Editing a Helical Minibinder Against a DUF2384 Protein

The target, a DUF2384 domain-containing protein from Steroidobacteraceae, or possibly one domain of it: MAASPADVAKVLGGRKALGRTVSVTDDWIDMIAKGLPSSAIDTLKAQVGLDDQTMAAALGLSTRTLARARSGAQRLDSVVSDRLYRLARLVAMARWVLENDERAMHWLTQPQFGLGQRRPVDFVKSDPGAREVENLLMRIEHSVYS

The starting binder, 66 residues long: MSDAERRREKIMERIIRAAKKYQKRLSSAGSGSMSDEERREIIITIGDLQQILMLLKREEKEEEKQ

Co-folded model of the target and the binder:
């Protein structure tokens, strides 16, 4: 199974960054409801190599709101937490399918033929959008590994 | 050859094989033997695979320059 709960946790810095061990889906449901640490934005930003403008757009925020979230409260609200989780999940899936961290990030940030020349990172802010990227990754995986 | 180079070569081989399989399905399908929707899906998949192959070839070239 691609992108286990633990794989997604590693993208967000693991137990040390998240403040708890994550091993099952229920851990993520609870963490999103309570809010991810505000530092998780910077942790994921380092993994994806995005500038602030693109990161804000992926999370459905203005750059001003992103800056406030990074420096303000200890915890993100549940909507931002959910979007950050979805982006981290796509990173974990892309890493699994493409078998290389840098390759995965390049794929996620470049226009893709199967998305009508749109970038996968720009699909994250809605659940149907993220599912379209997941479906594309799974089609690639099934084509290559079957 | 490094482990990373070995893994890249293996995924490249798999992608090439998959793309050829899909291309052969398109070329051998007669009129009426494949729906328009299935044909479009295969064309899109080939494009997705070719983009990854181009990325892998670029990586290989960049490593040769180092």
């Amino acid at each position: 199974m691609a992108a286990s709960p633990a794989d997604v946790a590693k993208v967000l810095g693991g137990r040390k960054a998240l403040g708890r061990t994550v091993s099952v889906t229920d851990d993520w449901i609870d963490m999103i409801a309570k809010g991810l640490p505000s530092s998780a934005i910077d942790t994921l930003k380092a993994q994806v190599g995005l500038d602030d403008q693109t990161m804000a757009a992926a999370l459905g925020l203005s750059t001003r709101t992103l800056a406030r979230a990074r420096s303000g409260a200890q915890r993100l609200d549940s909507v931002v937490s959910d979007r950050l989780y979805r982006l981290a999940r796509l990173v974990a899936m892309a890493r699994w399918v493409l078998e290389n961290d840098e390759r995965a990030m390049h794929w996620l940030t470049q226009p893709q033929f199967g998305l009508g020349q749109r970038r996968p990172v720009d699909f994250v802010k809605s659940d149907p959008g993220a599912r379209e990227v997941e479906n594309l990754l799974m089609r690639i995986e099934h084509s290559v590994y079957s | 050859m490094s482990d990373a180079e070995r893994r890249r070569e293996k995924i490249m081989e798999r992608i090439i094989r998959a793309a050829k399989k899909y291309q052969k399905r398109l070329s051998s399908a007669g009129s009426g033997s494949m729906s328009d929707e299935e044909r479009r899906e295969i064309i899109i998949t080939i494009g997705d695979l070719q983009q990854i192959l181009m990325l892998l070839k670029r990586e290989e070239k960049e490593e040769e320059k180092q």

The site combines helical target residues, including L98, R103, H106, L136, R139, I140 and S143 to Y145, with loop residues such as E99 and P111 to G114. The binder faces it with two helices. Below, residues numbered up to 66 are the binder's, and higher numbers are the target's. Every structure and binding outcome here comes from computation, and none from measurement. Each trial edits the running best, initially the starting binder.

Problem 1. T45I, G47L, D48E and I52R all fall in helix 2. T45 grazes S143 and G47 grazes F113. D48 hydrogen-bonds to the G114 backbone and rests on L136, while I52 nestles against L98 and I140. Does this variant hold the target more tightly?

Solution. Seemingly not; its predicted grip loosens greatly, and no reliable pose emerges. Pushing a charged arginine between hydrophobic side chains is a plausible cause, though the edits cannot be separated.

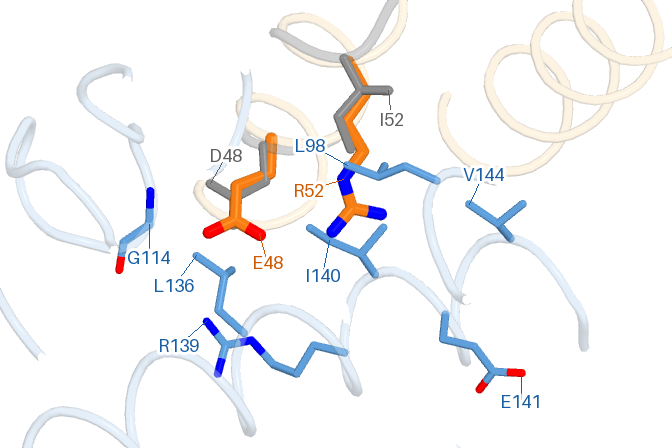
D48E and I52R, laid onto the earlier pose near L98, G114 and I140, with old side chains gray, new ones orange and target residues blue. Only one of the repeated predictions is pictured each time, with dashes for its possible hydrogen bonds; only those that persist from model to model count as bonds in the text.

Problem 2. Consider L49Q, Q51E, L55I and L56E. L49 skims I140, S143 and V144. Q51 hydrogen-bonds to the backbone of P111 and F113 and lies against Q112 and F113. L55 and L56 lean on R103, with L55 also reaching H106. What is the expected outcome relative to the running best?

Solution. Binding is likely much impaired, and the binder's placement is uncertain. Glutamate lacks glutamine's hydrogen-bond donor, and two leucines turn polar, so both backbone recognition and packing may suffer.

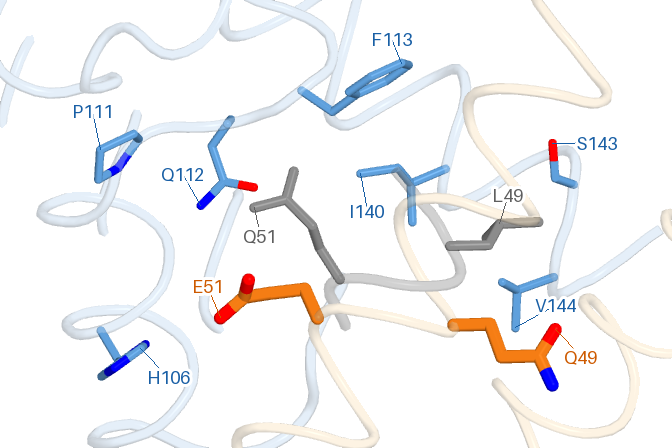
Q51E and L49Q, laid onto the earlier pose near P111, F113 and V144.

Problem 3. D48S, L49Q, L55Y and E59Q alter the G114 hydrogen bond, the light contact around I140, the packing against R103 and H106, and E59's salt bridge with R103. Do they leave the target bound more firmly?

Solution. No, far less firmly by prediction, with no dependable pose. Polar glutamine at 49 or bulky tyrosine at 55 might fit poorly, but nothing singles out one edit.

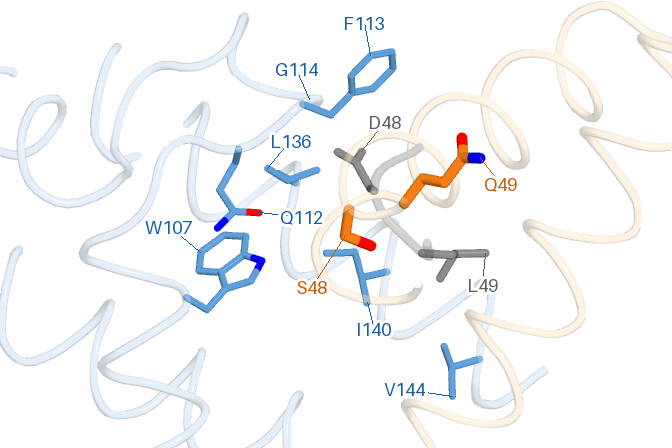
D48S and L49Q, laid onto the earlier pose near G114, L136 and I140.

Problem 4. A18 sits against S143, L49 lightly meets the same stretch, and L56 and E59 engage R103. Do A18G, L49V, L56A and E59T leave affinity intact?

Solution. No, predicted affinity drops sharply, and the complex is poorly defined. Every side chain shrinks, and glycine tends to destabilize helices, so packing and fold may both weaken.

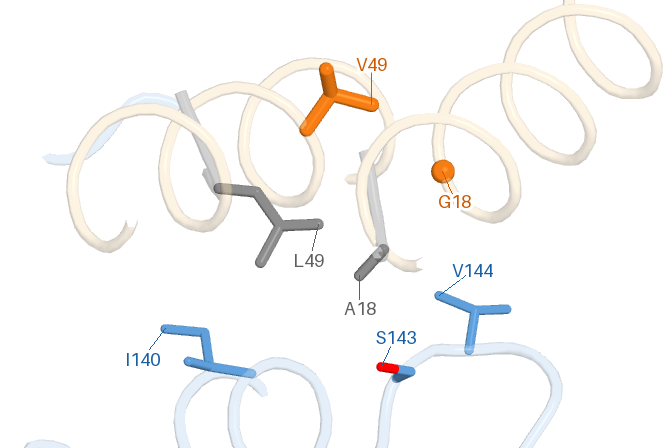
L49V and A18G, with target I140, S143 and V144.

Problem 5. Take R7I, Y22F, L49Y and Q51V. R7 brushes E99, Y22 hydrogen-bonds to S143, L49 skims I140 to V144, and Q51 grips the loop backbone. Is this a stronger or a weaker candidate?

Solution. Much weaker, the prediction suggests, with no trustworthy pose. Neither phenylalanine nor valine can make the side-chain hydrogen bonds of the residue it replaces, which may contribute.

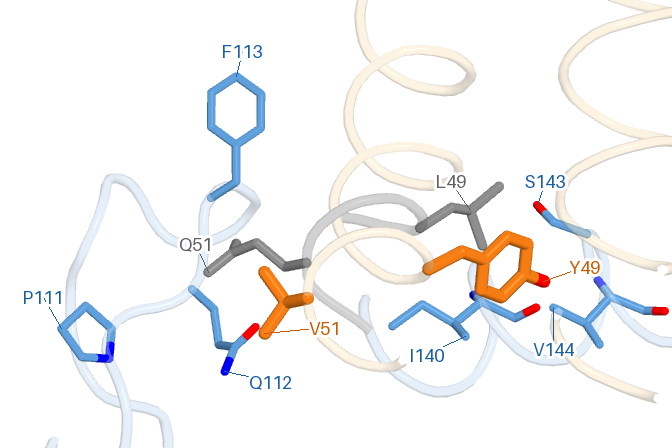
Q51V and L49Y, laid onto the earlier pose near P111, F113 and S143.

Problem 6. R8 lies near the like-charged R103, I43 grazes F113, Q51 bonds to the loop, and I52 meets L98 and I140. With R8K, I43L, Q51S and I52L, does the binder hold on more tightly?

Solution. Seemingly not; its modelled grip is far looser and its position unresolved. Serine is probably too short to replace glutamine's bonds, and even leucine may be the wrong shape at 52.

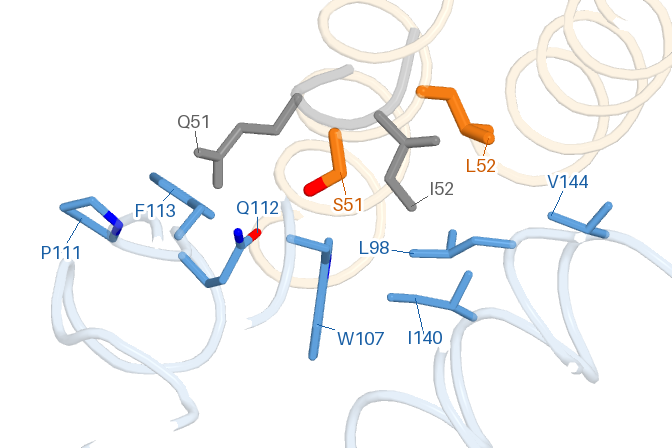
Q51S and I52L, laid onto the earlier pose near L98, P111, F113 and I140.

Problem 7. I15F, D48Y and I52F put rings where the old residues touch V144, G114 with L136, and L98 with I140, respectively. L55S shortens the leucine against R103 and H106. How is binding expected to compare?

Solution. It is likely severely impaired, with no convincing pose. The rings may overcrowd the interface while serine leaves a gap.

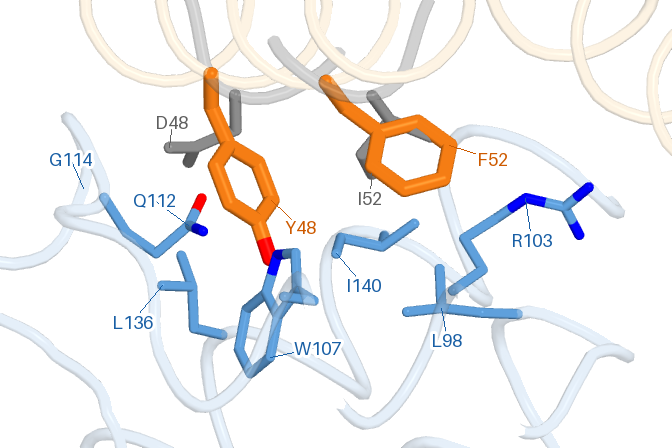
D48Y and I52F, with target L98, G114, L136 and I140.

Problem 8. D3E changes a residue with no lasting target contact. Q51D changes the one bonded to the P111 and F113 backbone. Is the target bound more firmly?

Solution. No, less firmly in the prediction. D51 keeps the F113 hydrogen bond but loses the P111 bond and the packing against the loop. A new R14 salt bridge with E99 and an L55 contact with W107 do not compensate. Since E3 also stays clear of the target, the likely cause is aspartate's shorter reach and lack of a donor.

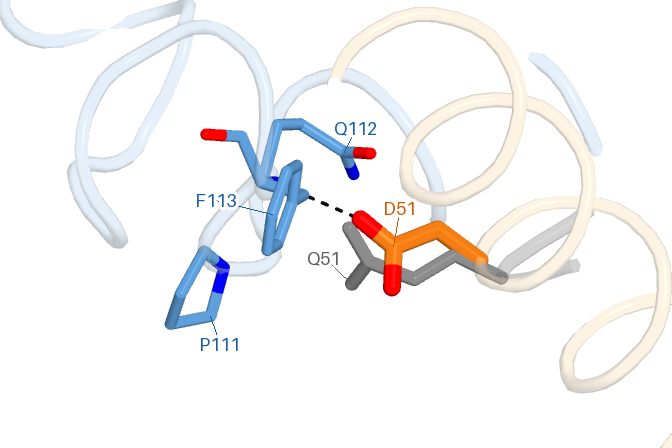
Q51D, with target P111, Q112 and F113.

Problem 9. I15 in helix 1 rests on V144, while E41 in helix 2 has no persistent target contact. Do I15V and E41Q leave affinity intact?

Solution. Predicted affinity actually increases. V15 still meets V144, and Q41 just reaches R139. These small contact changes do not clearly explain the gain or assign it to either edit. Both are carried forward in the new running best.

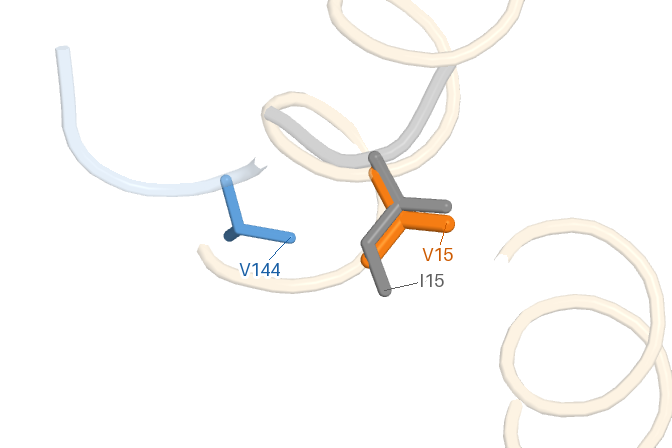
I15V, with target V144.

Problem 10. R7 brushes E99, R14 lies along V144 and Y145, V15 touches V144, and L56 leans on R103. Do R7Y, R14V, V15I and L56Q make a stronger or a weaker candidate?

Solution. Far weaker, by prediction, and no pose is credible. V15I merely restores the starting residue, so lost packing at 14 or 56 seems a likelier cause.

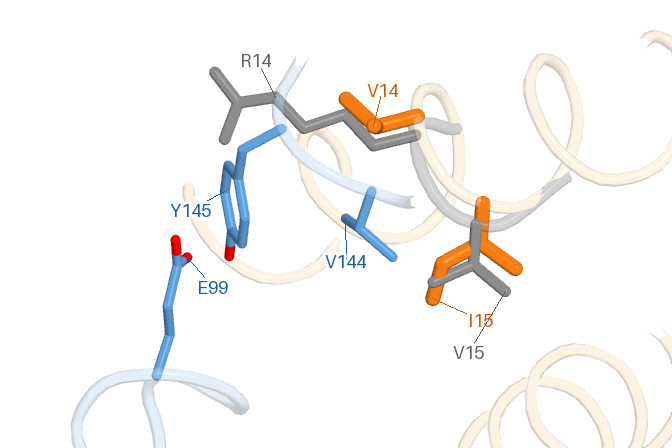
R14V and V15I, laid onto the earlier pose near E99, V144 and Y145.

Problem 11. R8 now only skirts R103, while L55 presses against R103 and H106. Does the R8S, L55F variant hold on more tightly?

Solution. Seemingly not; its predicted grip loosens. S8 has no lasting contact, and F55 keeps leucine's partners. Elsewhere A18 gains V144, but V15 loses it, Y22 loses its S143 hydrogen bond, and L49 stops packing against S143. The larger ring may shift the binder's seating, although R8S could contribute.

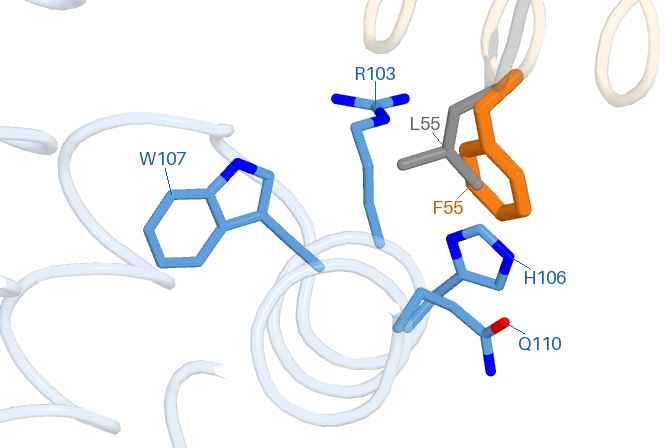
L55F, with target R103, H106, W107 and Q110.

Problem 12. Consider R8W, Y22Q, I43F and D48M. R8 and I43 lightly touch R103 and F113, respectively, Y22 bonds to S143, and D48 bonds to the G114 backbone. What outcome is expected?

Solution. Binding is likely much impaired, despite several new contacts. M48 spreads across G114, L136, R139 and I140, R7 settles against E99, and R14 and Q41 hydrogen-bond to Y145 and R139, respectively. F43 still only grazes F113, while W8 and Q22 make no steady contact. Losing the ring at 22 or crowding 48 may outweigh the gains.

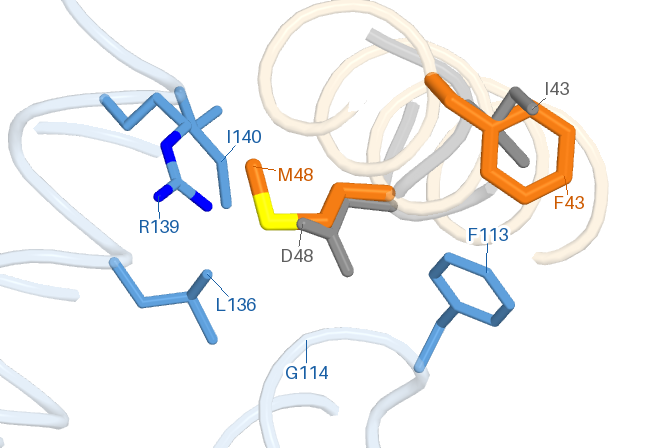
D48M and I43F, with target F113, G114, L136, R139 and I140.

Problem 13. R14 covers V144 and Y145, I44 meets F113, Q51 bonds to the loop, and E59 pairs with R103. Do R14K, I44V, Q51N and E59K bind the target more firmly?

Solution. No, the computed binding is far less firm, with no settled pose. K59 would face a like charge, and asparagine may not reach as glutamine does.

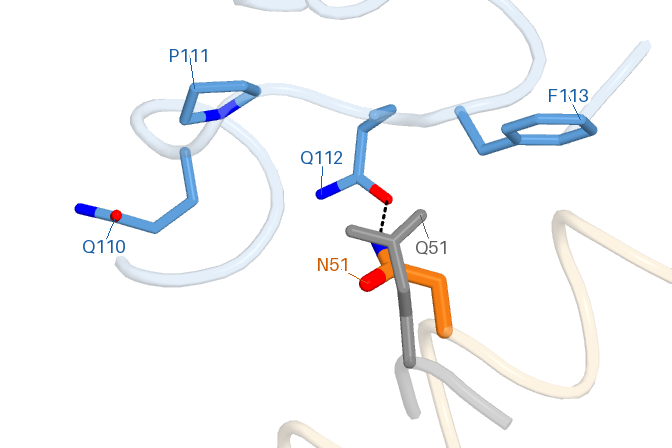
Q51N, with target Q110, P111, Q112 and F113.

Problem 14. K21 grazes S143 and L49 rests against it, while D48 and Q51 bond to the loop backbone. Do K21R, D48E, L49K and Q51F leave affinity intact?

Solution. No, expected affinity falls steeply, and the placement is unreliable. Phenylalanine cannot supply Q51's hydrogen bonds, and lysine brings charge close to I140 and V144. Either could matter.

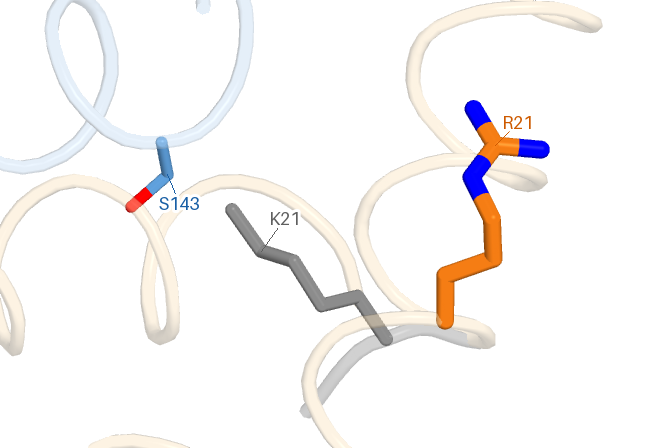
K21R, laid onto the earlier pose near S143.

Problem 15. R7 brushes E99, and E59 both lies against R103 and forms a salt bridge with it. Do R7Q and E59D give a stronger or a weaker candidate?

Solution. Much weaker, it seems from the prediction. Q7 sits closer against E99, I11 gains Y145, and D59 keeps the salt bridge but loses the packing. Length at 59 may matter more than charge, or R7's positive charge may help near E99. The contacts do not explain so large a drop.

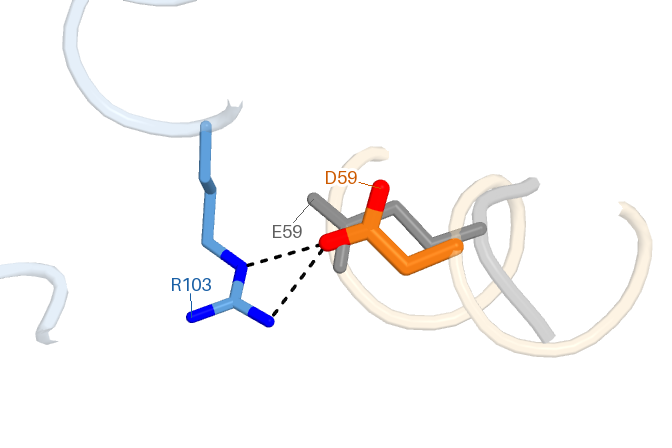
E59D, with target R103.

Problem 16. Y22 lies against S143 and hydrogen-bonds to it, while G47 grazes F113. Does the Y22H, G47L variant hold on more tightly?

Solution. Seemingly not; its predicted grip stays similar. H22 keeps the hydrogen bond without the packing, and L47 gains packing against F113. The changes may cancel, or both may be minor. Neither is carried forward.

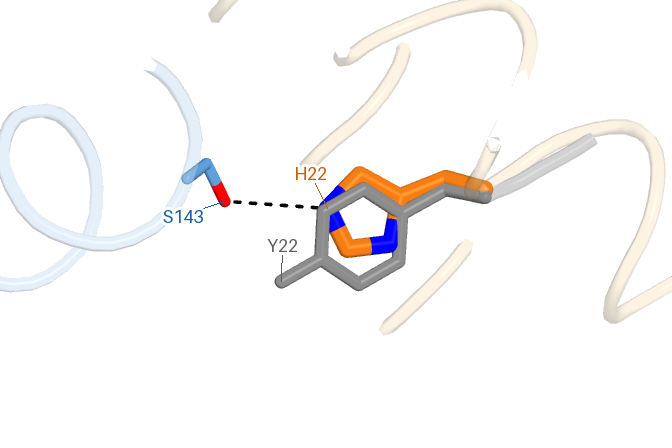
Y22H, with target S143.

Problem 17. Take I11F, D48S, I52V and E59Q. I11 touches L98, D48 bonds to G114 and rests on L136, I52 meets L98 and I140, and E59 pairs with R103. How is binding expected to compare?

Solution. It is likely improved, and all four edits enter the running best. F11 spans L98, E99 and V144, S48 moves against I140, and V52 keeps both partners. Q59 stays against R103 and hydrogen-bonds to it and N100. Elsewhere, Q41 bonds to R139, T45 meets R139, and I43 takes over from I44 against F113. V15 loses V144, and Y22 loses its S143 hydrogen bond.

Smaller residues at 48 and 52 may let helix 2 settle while F11 fills space beside it. No edit earns the credit alone, and D48S and E59Q also appear in the much poorer trial 3, so their neighbors evidently matter.

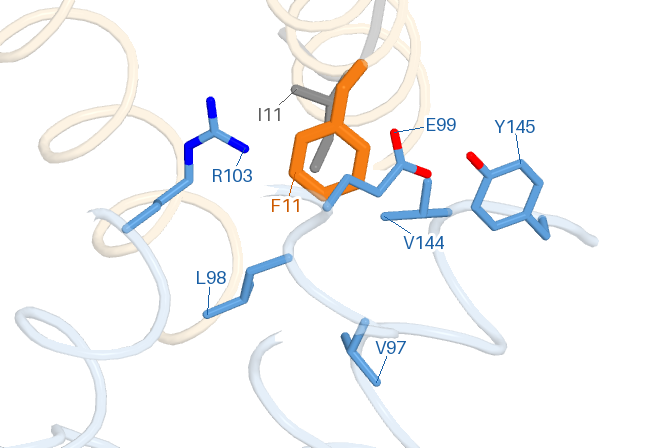
I11F, with target L98, E99, V144 and Y145.

Problem 18. S2, in the opening loop, and K61, in helix 2, have no lasting target contact. Do S2T and K61A leave the target bound more firmly?

Solution. No, about as firmly by prediction. Neither new residue engages the target, which probably explains the result, and neither is kept.

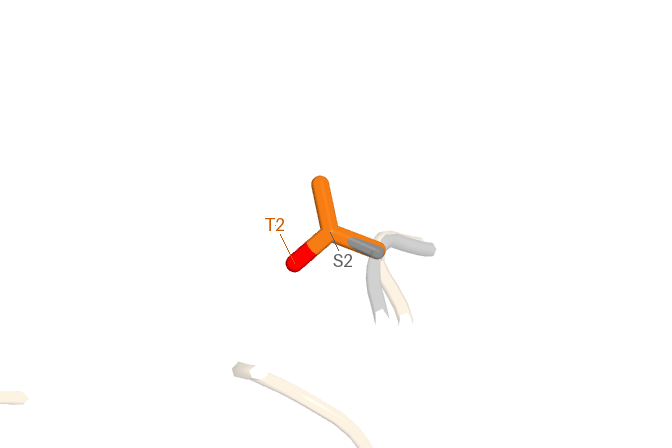
S2T, with no target residue close enough to be drawn.

The overall best is the design from trial 17, carrying I11F, I15V, E41Q, D48S, I52V and E59Q: MSDAERRREKFMERVIRAAKKYQKRLSSAGSGSMSDEERRQIIITIGSLQQVLMLLKRQEKEEEKQ

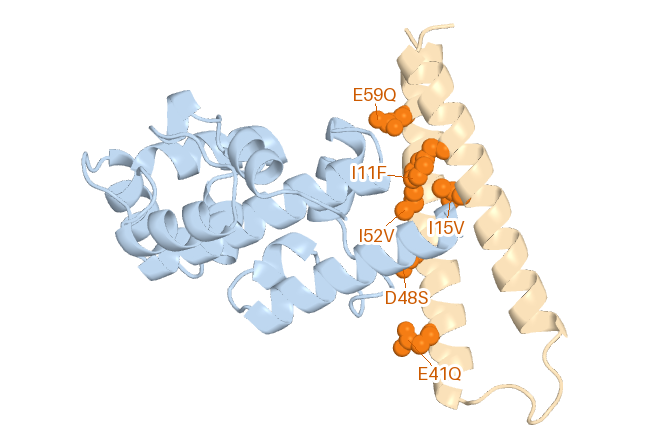
The final complex, with the target pale blue, the binder pale orange and side chains that differ from the start as orange spheres.

This design has a confidently modelled interface and is predicted to bind better than the start. Because edits always come in groups, the lessons about single positions remain inferences.

The predictions favor a fitted hydrophobic core, with an aromatic residue at 11 over target L98 and V144, a compact branched one at 52 against L98 and I140, and a small one at 48. They favor glutamine at 51 for the P111 and F113 backbone, and leucines at 49 near S143 and at 55 and 56 along R103. Every variant altering one of those four fares worse. Around the rim, the best design uses glutamines at 41 and 59 to bond to R139 and R103, R14 to cover V144 and Y145, Y22 against S143, and I43 against F113.

The predictions argue against bulky side chains at 48, 52 and 55, charge at 49 or 52, and short or positive residues at 59. They also caution against judging by new contacts alone, since a variant can gain several and still be predicted to bind far more weakly.